The site considered here, on a PAS domain-containing protein from Ferrovibrio, mixes nonpolar side chains with charges of both signs. A binder must cover the former without leaving polar groups stranded away from water.

Target sequence: MTFSPARHLVPLLRPPQANLDAAQAARHQAHYGLVRDFLDYYISIHPGDALPTRTVFDPTAIPRLLPNLVLAEVVHQPDIARPRFRIKVAGDEVVQAMRMPLNGRFLDEIANTNEPTARFPIETRHSVVENGCLIYRRGQPRMRFSLDYAEVEYVHCPLAEDGVTVDHIVSIIYYKALETVTG

Starting minibinder: MSRRRTAEELEEYVRETLRRLREAREEDDDDDDDDDDIEEIIIRQLRVIIRFFLDEEEAKEILKIIEEYLQ

Backbone model:
């Protein structure tokens, strides 16, 4: 059975201005400078009436953030209702925190198959895609190797080449190391 | 204005960046630890930039340029 024309355009549950508002709110909440700098950049490229495109996102403008940057591709499959997420690139700090290769791998493979405790919340990425709205968090790590870190702060931000349909998620993830010296 | 780069543009960018790193090393002939740290940082940045713009197969071709430089 053929799909209706409306299925070509995954409708946003929220207008794009809601994502810009969320970015500004997250910027206000952000504690670590690396996350604040990322949000300043993301806000700077955000149109008022559309989501930022991957084409406009320029990693050469934010070189100091690249070790903590993750770009995930939203991959749709005809027989699966919800998309999969493939890590197109992850900076070295993220790879080191995960203690495994990430580039080219799907998040569901990381979470489900080889490492019993490796966790990128796939549900969080589904929310970003479905709502067209970033998710910000600061809190205890939920990764397999979280025992090395006291805290994580991150944002997962939508990118949409057509301004509406989320096709990538760009993230910054800051890992706060555990203090080994009593202060 | 589009910031999407082609493989040819990115290869040129990478080769130019590595050329500048080599020249800085040769001109100064200084064994300062800061120079090694800066080079490592720039190399890490290049790897992310390459993978950000290119698919896996195109990225492999340009990443080899970096591996040759680090030899």
């Amino acid at each position: 059975m053929t799909f209706s024309p409306a299925r070509h355009l995954v409708p946003l549950l929220r207008p794009p201005q809601a994502n810009l508002d969320a970015a500004q709110a997250a910027r206000h909440q952000a504690h670590y400078g690396l996350v604040r700098d990322f949000l300043d950049y993301y806000i700077s490229i955000h149109p008022g009436d559309a989501l930022p495109t991957r084409t406009v996102f320029d990693p050469t403008a934010i070189p100091r953030l690249l070790p903590n940057l993750v770009l995930a591709e939203v991959v749709h499959q005809p027989d699966i209702a919800r998309p999969r997420f493939r890590i197109k690139v992850a900076g070295d700090e993220v790879v080191q925190a995960m203690r495994m290769p990430l580039n080219g791998r799907f998040l569901d493979e990381i979470a489900n198959t080889n490492e019993p405790t490796a966790r990128f919340p796939i549900e969080t990425r589904h929310s970003v895609v479905e709502n067209g709205c970033l998710i910000y968090r600061r809190g205890q790590p939920r990764m397999r190797f979280s025992l090395d870190y006291a805290e994580v702060e991150y944002v997962h931000c939508p990118l949409a080449e057509d301004g509406v349909t989320v096709d990538h998620i760009v993230s910054i993830i800051y890992y706060k190391a555990l203090e080994t010296v009593t202060g | 204005m589009s910031r999407r780069r082609t493989a040819e543009e990115l290869e040129e960018y990478v080769r130019e960046t590595l050329r500048r790193l080599r020249e800085a090393r040769e001109e100064d002939d200084d064994d300062d630890d800061d120079d090694d740290d800066i080079e490592e940082i720039i190399i890490r940045q290049l790897r992310v930039i390459i993978r950000f713009f290119l698919d896996e197969e195109e990225a492999k071709e340009i990443l080899k340029i970096i591996e040759e430089y680090l030899q």

All structures and effects on binding described here come from prediction, not experiment. Initially, the binder's second helix lays Val48, Ile49 and Phe52 across a target patch that includes Pro59, Leu66 and Val89. Each mutant carries substitutions in the binder and is compared with the working design, the best so far.

The first mutant is S2A+E11A+T17V+V48T. Of these positions, only Val48 makes substantial contact, against target Leu66 and Val89. Due to these substitutions, the predicted interaction is severely undermined. No reliable pose emerges, perhaps because threonine brings a hydroxyl into a nonpolar contact, although no substitution is tested alone.

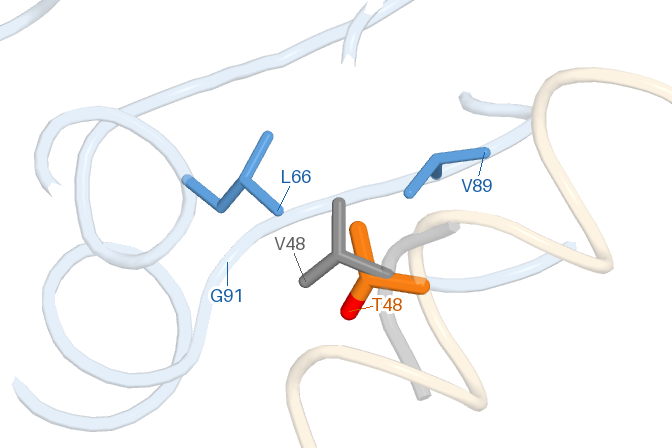
V48T beside target Leu66, Val89 and Gly91, with the old side chain gray, the new one orange and target residues blue. The close-ups each come from a single predicted structure, whose polar contacts are dashed; the text follows the consensus of the predictions, so the two can differ.

S2A+E27D+E39D+V48I alters the same valine, the serine grazing target Thr55, and two noncontacting glutamates. The combination leaves predicted affinity essentially as it is and is not retained. Ile48 keeps valine's partners and adds target Gly91, suggesting room for slightly more hydrocarbon.

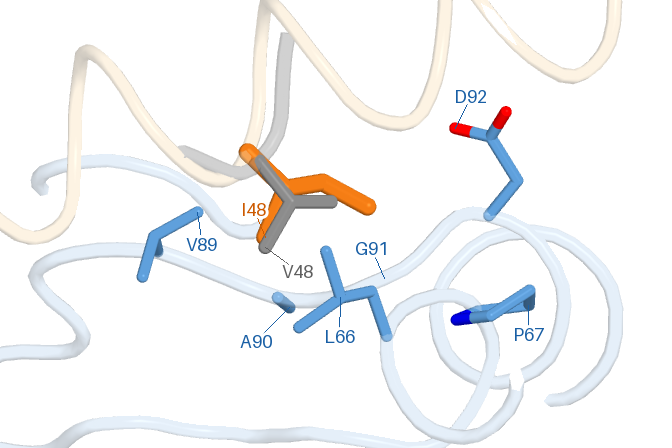
V48I with target Leu66, Val89 and Gly91.

F53N replaces a ring resting on target Pro59. For this single substitution, modelled binding improves, and the mutant becomes the working design. Asn53 only brushes target Arg54 and Pro59, while binder Ser2 and Arg4 gain hydrogen bonds to target Asp58 and the Thr55 backbone. Removing the ring may let the N-terminal segment settle against the target.

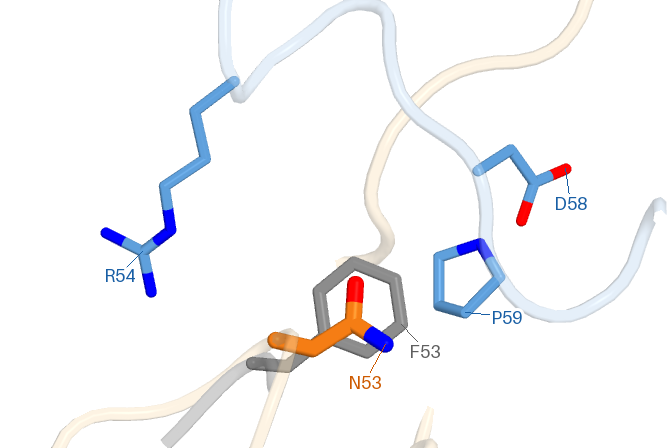
F53N with target Arg54, Asp58 and Pro59.

R44L+Q45M+R51K+F52Y involves Arg44's salt bridge to target Asp92, Gln45's hydrogen bond to the target Pro63 backbone, and Arg51's contact with target Val89. Phe52 lies against target Phe57, Pro59, Leu69, Leu71 and Val89. With these substitutions introduced, predicted affinity falls sharply. The binder has no dependable placement; burying tyrosine's hydroxyl and losing Gln45's bond are both plausible causes.

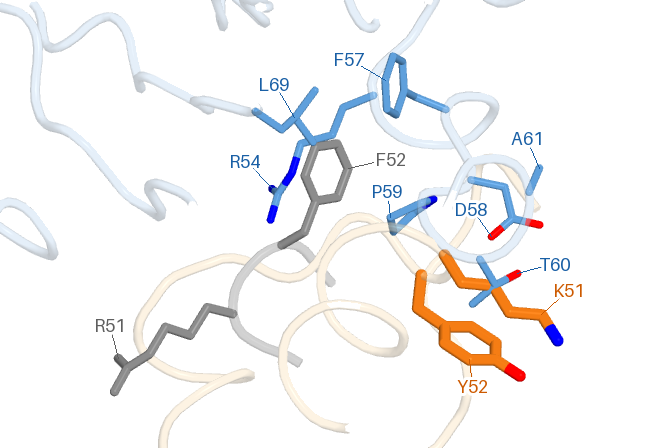
F52Y+R51K superimposed on the earlier pose, near target Phe57, Pro59 and Leu69.

S2Q+R3K+R44W changes the serine bonded to target Asp58, a lightly contacting arginine beside it, and Asp92's salt-bridge partner. The modelled interaction is greatly weakened as a result. The pose becomes uncertain, possibly because tryptophan is too bulky at position 44 or the N-terminal contacts are disturbed.

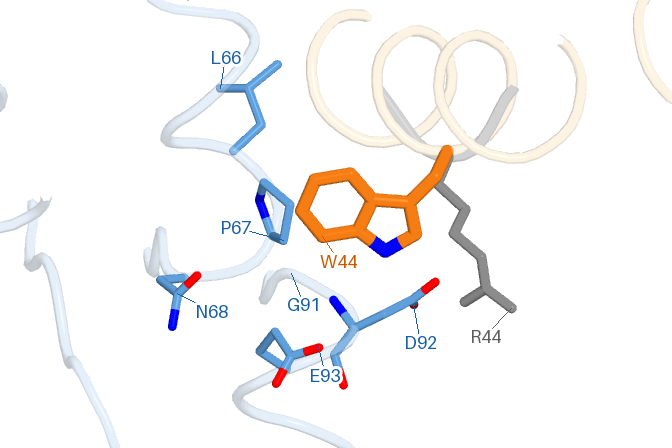
R44W superimposed on the earlier pose, near target Leu66, Asp92 and Glu93.

R44N+V48T+I49K+F52Y alters Arg44 and the central nonpolar trio, whose Ile49 touches target Pro59, Thr60 and Leu66. This set drastically lowers predicted affinity. No convincing complex forms, probably because two hydroxyls and a charge are costly to bury against hydrocarbon.

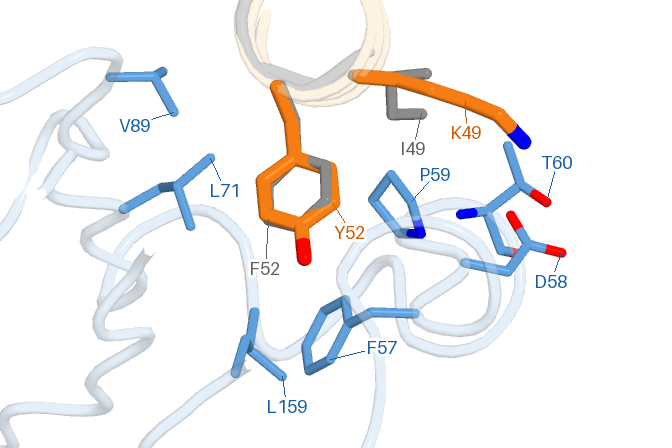
F52Y+I49K superimposed on the earlier pose, near target Phe57, Pro59 and Thr60.

In Y13F+R44L+L54I+D55E, Arg44 changes alongside Tyr13, which touches target Thr60, and Leu54 and Asp55, which skim target Lys88. Here computed binding worsens greatly. Without a trustworthy pose, the cause remains open, although leucine at position 44 has now accompanied two large losses.

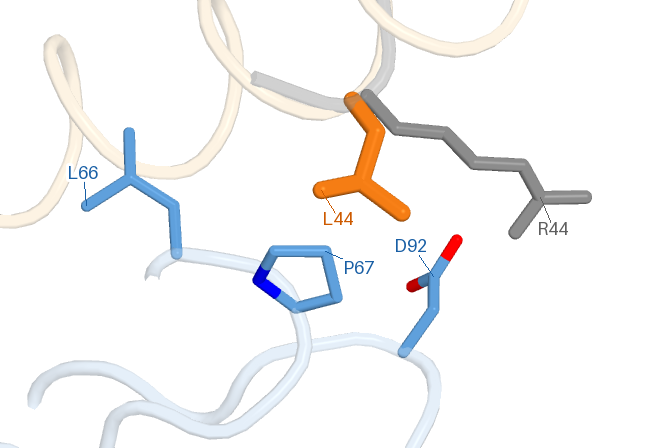
R44L with target Leu66, Pro67 and Asp92.

R4L+D55P+E56D replaces Asp55, the noncontacting Glu56, and Arg4, which bonds to the target Thr55 backbone but lies near positively charged target Arg54. With these in place, predicted affinity rises, and the mutant is carried forward. Asp56 forms salt bridges with target Arg86 and Lys88, binder Arg51 bonds to the Lys88 backbone, and Leu4 just reaches target Thr60. The new charge pairing probably helps, and proline may stiffen the loop leading to it. Relief of repulsion is less certain, since binder Arg5 now approaches Arg54.

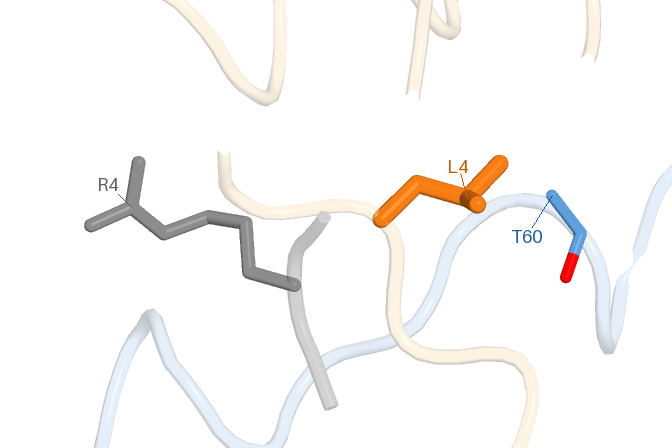
R4L near target Thr60, with the old binder superimposed on the new pose.

R5V+F52L+N53V changes Arg5, bonded to the target backbone at Arg54, Thr55 and Phe57, together with the buried Phe52 and peripheral Asn53. These substitutions badly undermine the predicted interaction. No pose is well defined; valine cannot supply arginine's side-chain hydrogen bonds, and leucine may underfill the ring's pocket.

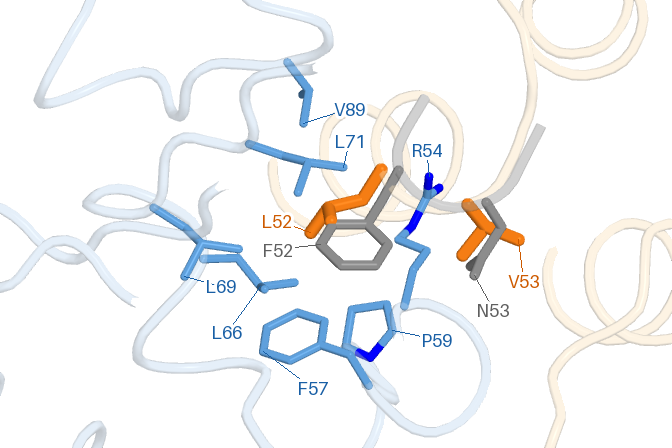
F52L+N53V with target Phe57, Pro59, Leu69, Leu71 and Val89.

L4R+T17V+V48I alters Leu4 near target Thr60, the noncontacting Thr17, and Val48 on target Leu66 and Val89. The combination strongly reduces predicted affinity. Arg4 regains both its backbone bonding and its proximity to target Arg54, while Ile48 again reaches target Gly91. Because V48I appeared tolerated earlier, suspicion falls on the restored charge or on T17V, also present in the first mutant, but the contacts cannot decide between them.

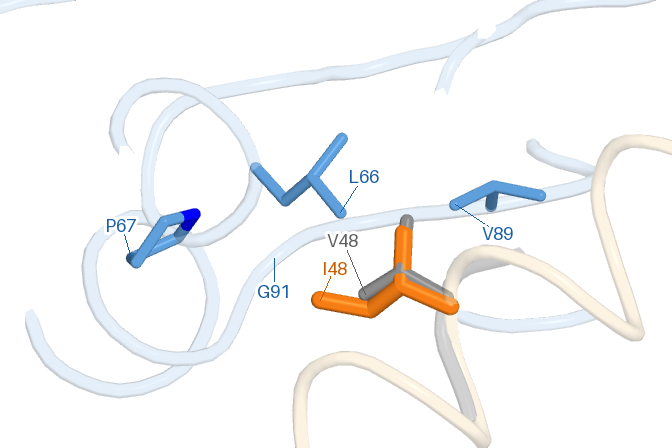
V48I with target Leu66, Pro67, Val89 and Gly91.

R3V+R51Y+L54M+D56N affects Arg3, bonded to the target Thr55 backbone, and three partners of target Lys88, of which Arg51 also touches target Val89 and Asn103. Modelled binding in this case is far poorer. The backbone bonds to Lys88 survive, but Val3 loses its hydrogen bond, Tyr51 misses Asn103, and Asn56 trades the salt bridges for a hydrogen bond. Neutralizing position 56 is a likely contributor.

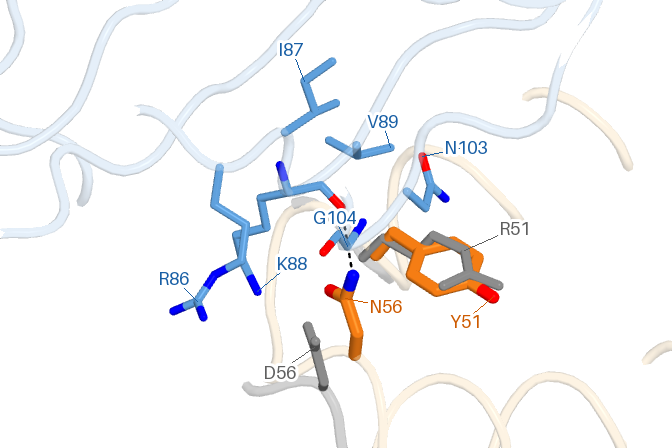
R51Y+D56N with target Arg86, Lys88, Val89 and Asn103.

E8A+R44G+R51N+N53M replaces the noncontacting Glu8, the arginines reaching target Asp92 and Asn103, and the asparagine beside target Pro59. With this set introduced, predicted affinity increases, giving a new working design. Met53 rests on Pro59, perhaps adapting to it better than the original ring, and Asn51 keeps the backbone bond to target Lys88. Gly44 forms no salt bridge, so the earlier losses involving position 44 are unlikely to reflect that missing bridge alone.

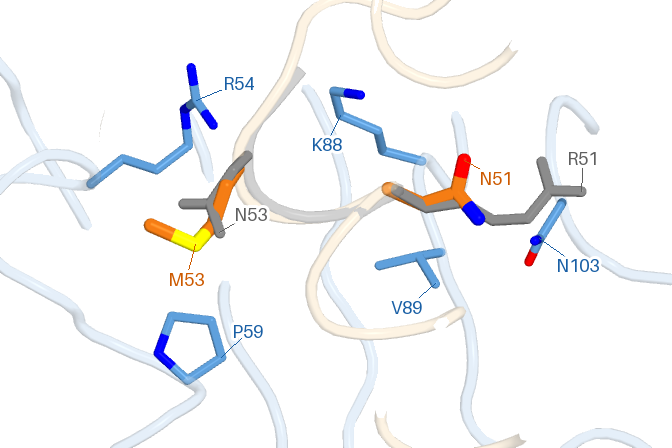
R51N+N53M with target Pro59, Lys88, Val89 and Asn103.

R5Q+Q45E+N51Y+P55Q changes the residues bonded to the target backbone at Thr55, Pro63 and Lys88, plus the loop proline. Owing to these substitutions, the predicted interaction weakens. Tyr51 preserves its bond, but Gln5 disengages and Glu45 retains only packing. A carboxylate cannot donate a hydrogen bond to a backbone carbonyl, which may explain part of the decline.

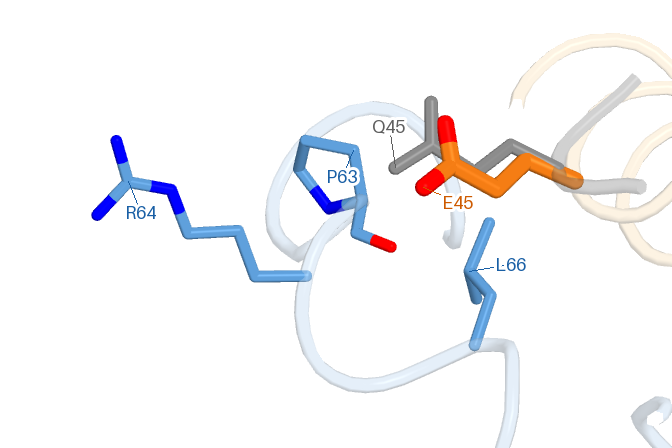
Q45E with target Pro63, Arg64 and Leu66.

E9G+L10M+D28G+D35Q involves only residues without stable target contacts. It improves predicted affinity and is adopted. The new residues also stay clear of the target, although binder Met1 now meets target Thr55 and Arg5 bonds to the target Arg54 backbone. Any benefit is presumably indirect, and the contacts do not reveal its origin.

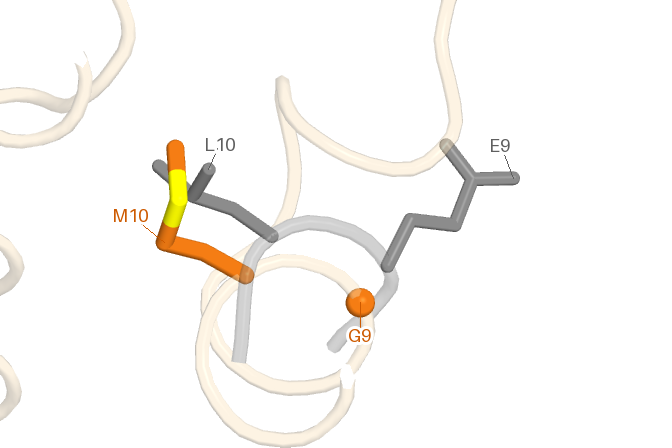
E9G+L10M, with no target residue close enough to be drawn.

Y13F+F52L+D56N alters a tyrosine grazing target Thr60, the central ring, and the aspartate paired with target Arg86 and Lys88. The consequence is weaker predicted binding. Leu52 keeps target Phe57 and Pro59 but no longer reaches Leu69, Leu71 or Val89, and Asn56 merely hydrogen-bonds to Lys88. Both an underfilled pocket and the lost charge probably matter.

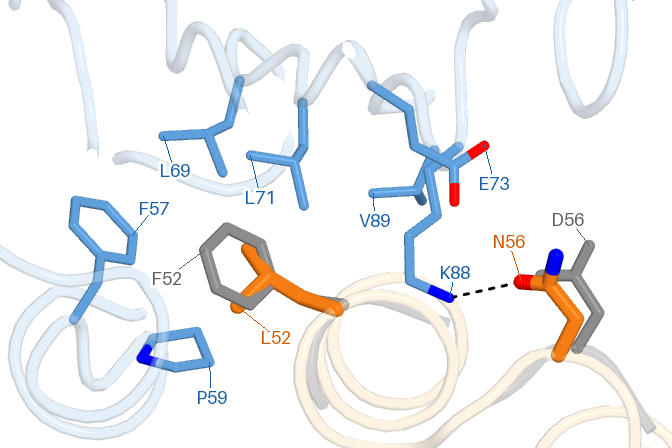
F52L+D56N with target Phe57, Leu69, Leu71, Lys88 and Val89.

M1G+R5Q+D29E+N51R replaces two partners of target Thr55, the noncontacting Asp29, and the asparagine on target Val89. With these introduced, predicted affinity holds roughly steady, and the working design stands. Gly1 loses contact, Gln5 keeps a bond to the Thr55 backbone, and Arg51 recovers target Asn103. These changes either offset one another or matter little.

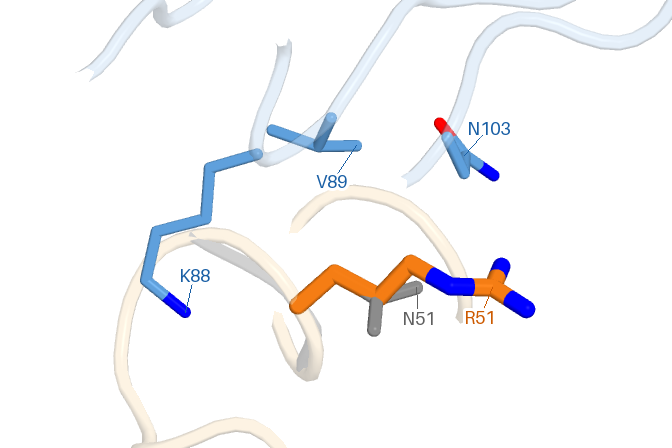
N51R with target Lys88, Val89 and Asn103.

R47I+V48M+I49W+L54W changes an arginine skirting target Val89, both aliphatic residues on target Leu66, and the leucine whose backbone bonds to target Lys88. The predicted interaction deteriorates severely. No credible pose remains, suggesting that the larger side chains crowd a closely fitted surface.

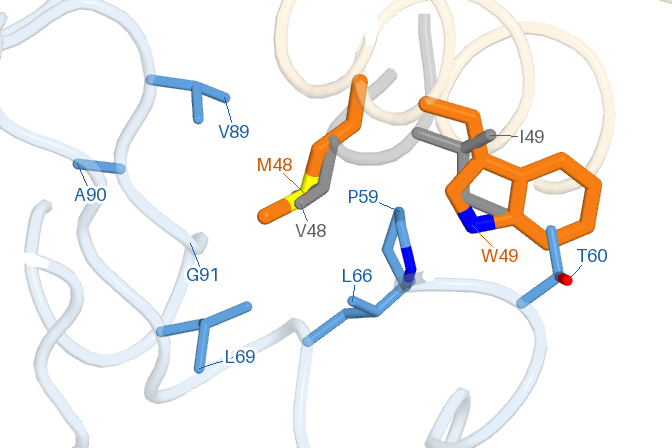
V48M+I49W with target Pro59, Thr60, Leu66 and Val89.

The best design overall, predicted to bind far better than the starting one, carries R4L+E8A+E9G+L10M+D28G+D35Q+R44G+R51N+F53M+D55P+E56D.

Final sequence: MSRLRTAAGMEEYVRETLRRLREAREEGDDDDDDQDDIEEIIIGQLRVIINFMLPDEEAKEILKIIEEYLQ

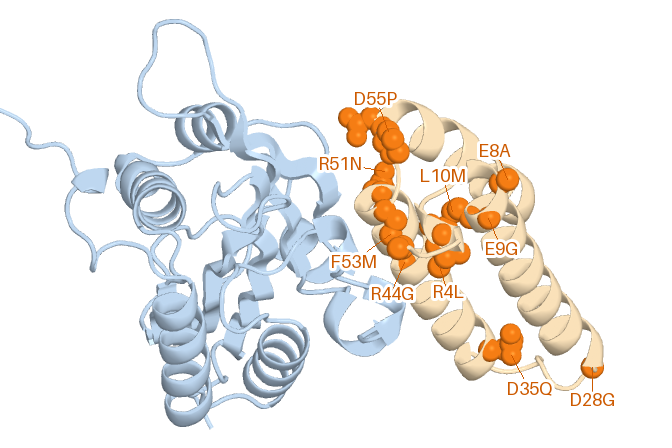
The final complex, with the target pale blue, the binder pale orange and side chains that differ from the start as orange spheres.

Although most substitutions are tested only in combination, the predictions favor a closely fitted nonpolar core. Binder Phe52 spans target Phe57, Pro59, Leu69, Leu71 and Val89, flanked by Val48 and Ile49 on target Leu66. Around this core they favor a hydrogen-bond donor at position 45 for the target Pro63 backbone, aspartate at 56 for target Arg86 and Lys88, and backbone bonds from positions 51 and 54 to Lys88. Position 53 appears better served by methionine or asparagine than by phenylalanine, and position 44 needs no salt bridge. The predictions argue against polar groups or much added bulk in the core, a smaller residue at 52, a neutral residue at 56 and, more tentatively, large nonpolar residues at 44 or arginine at 4.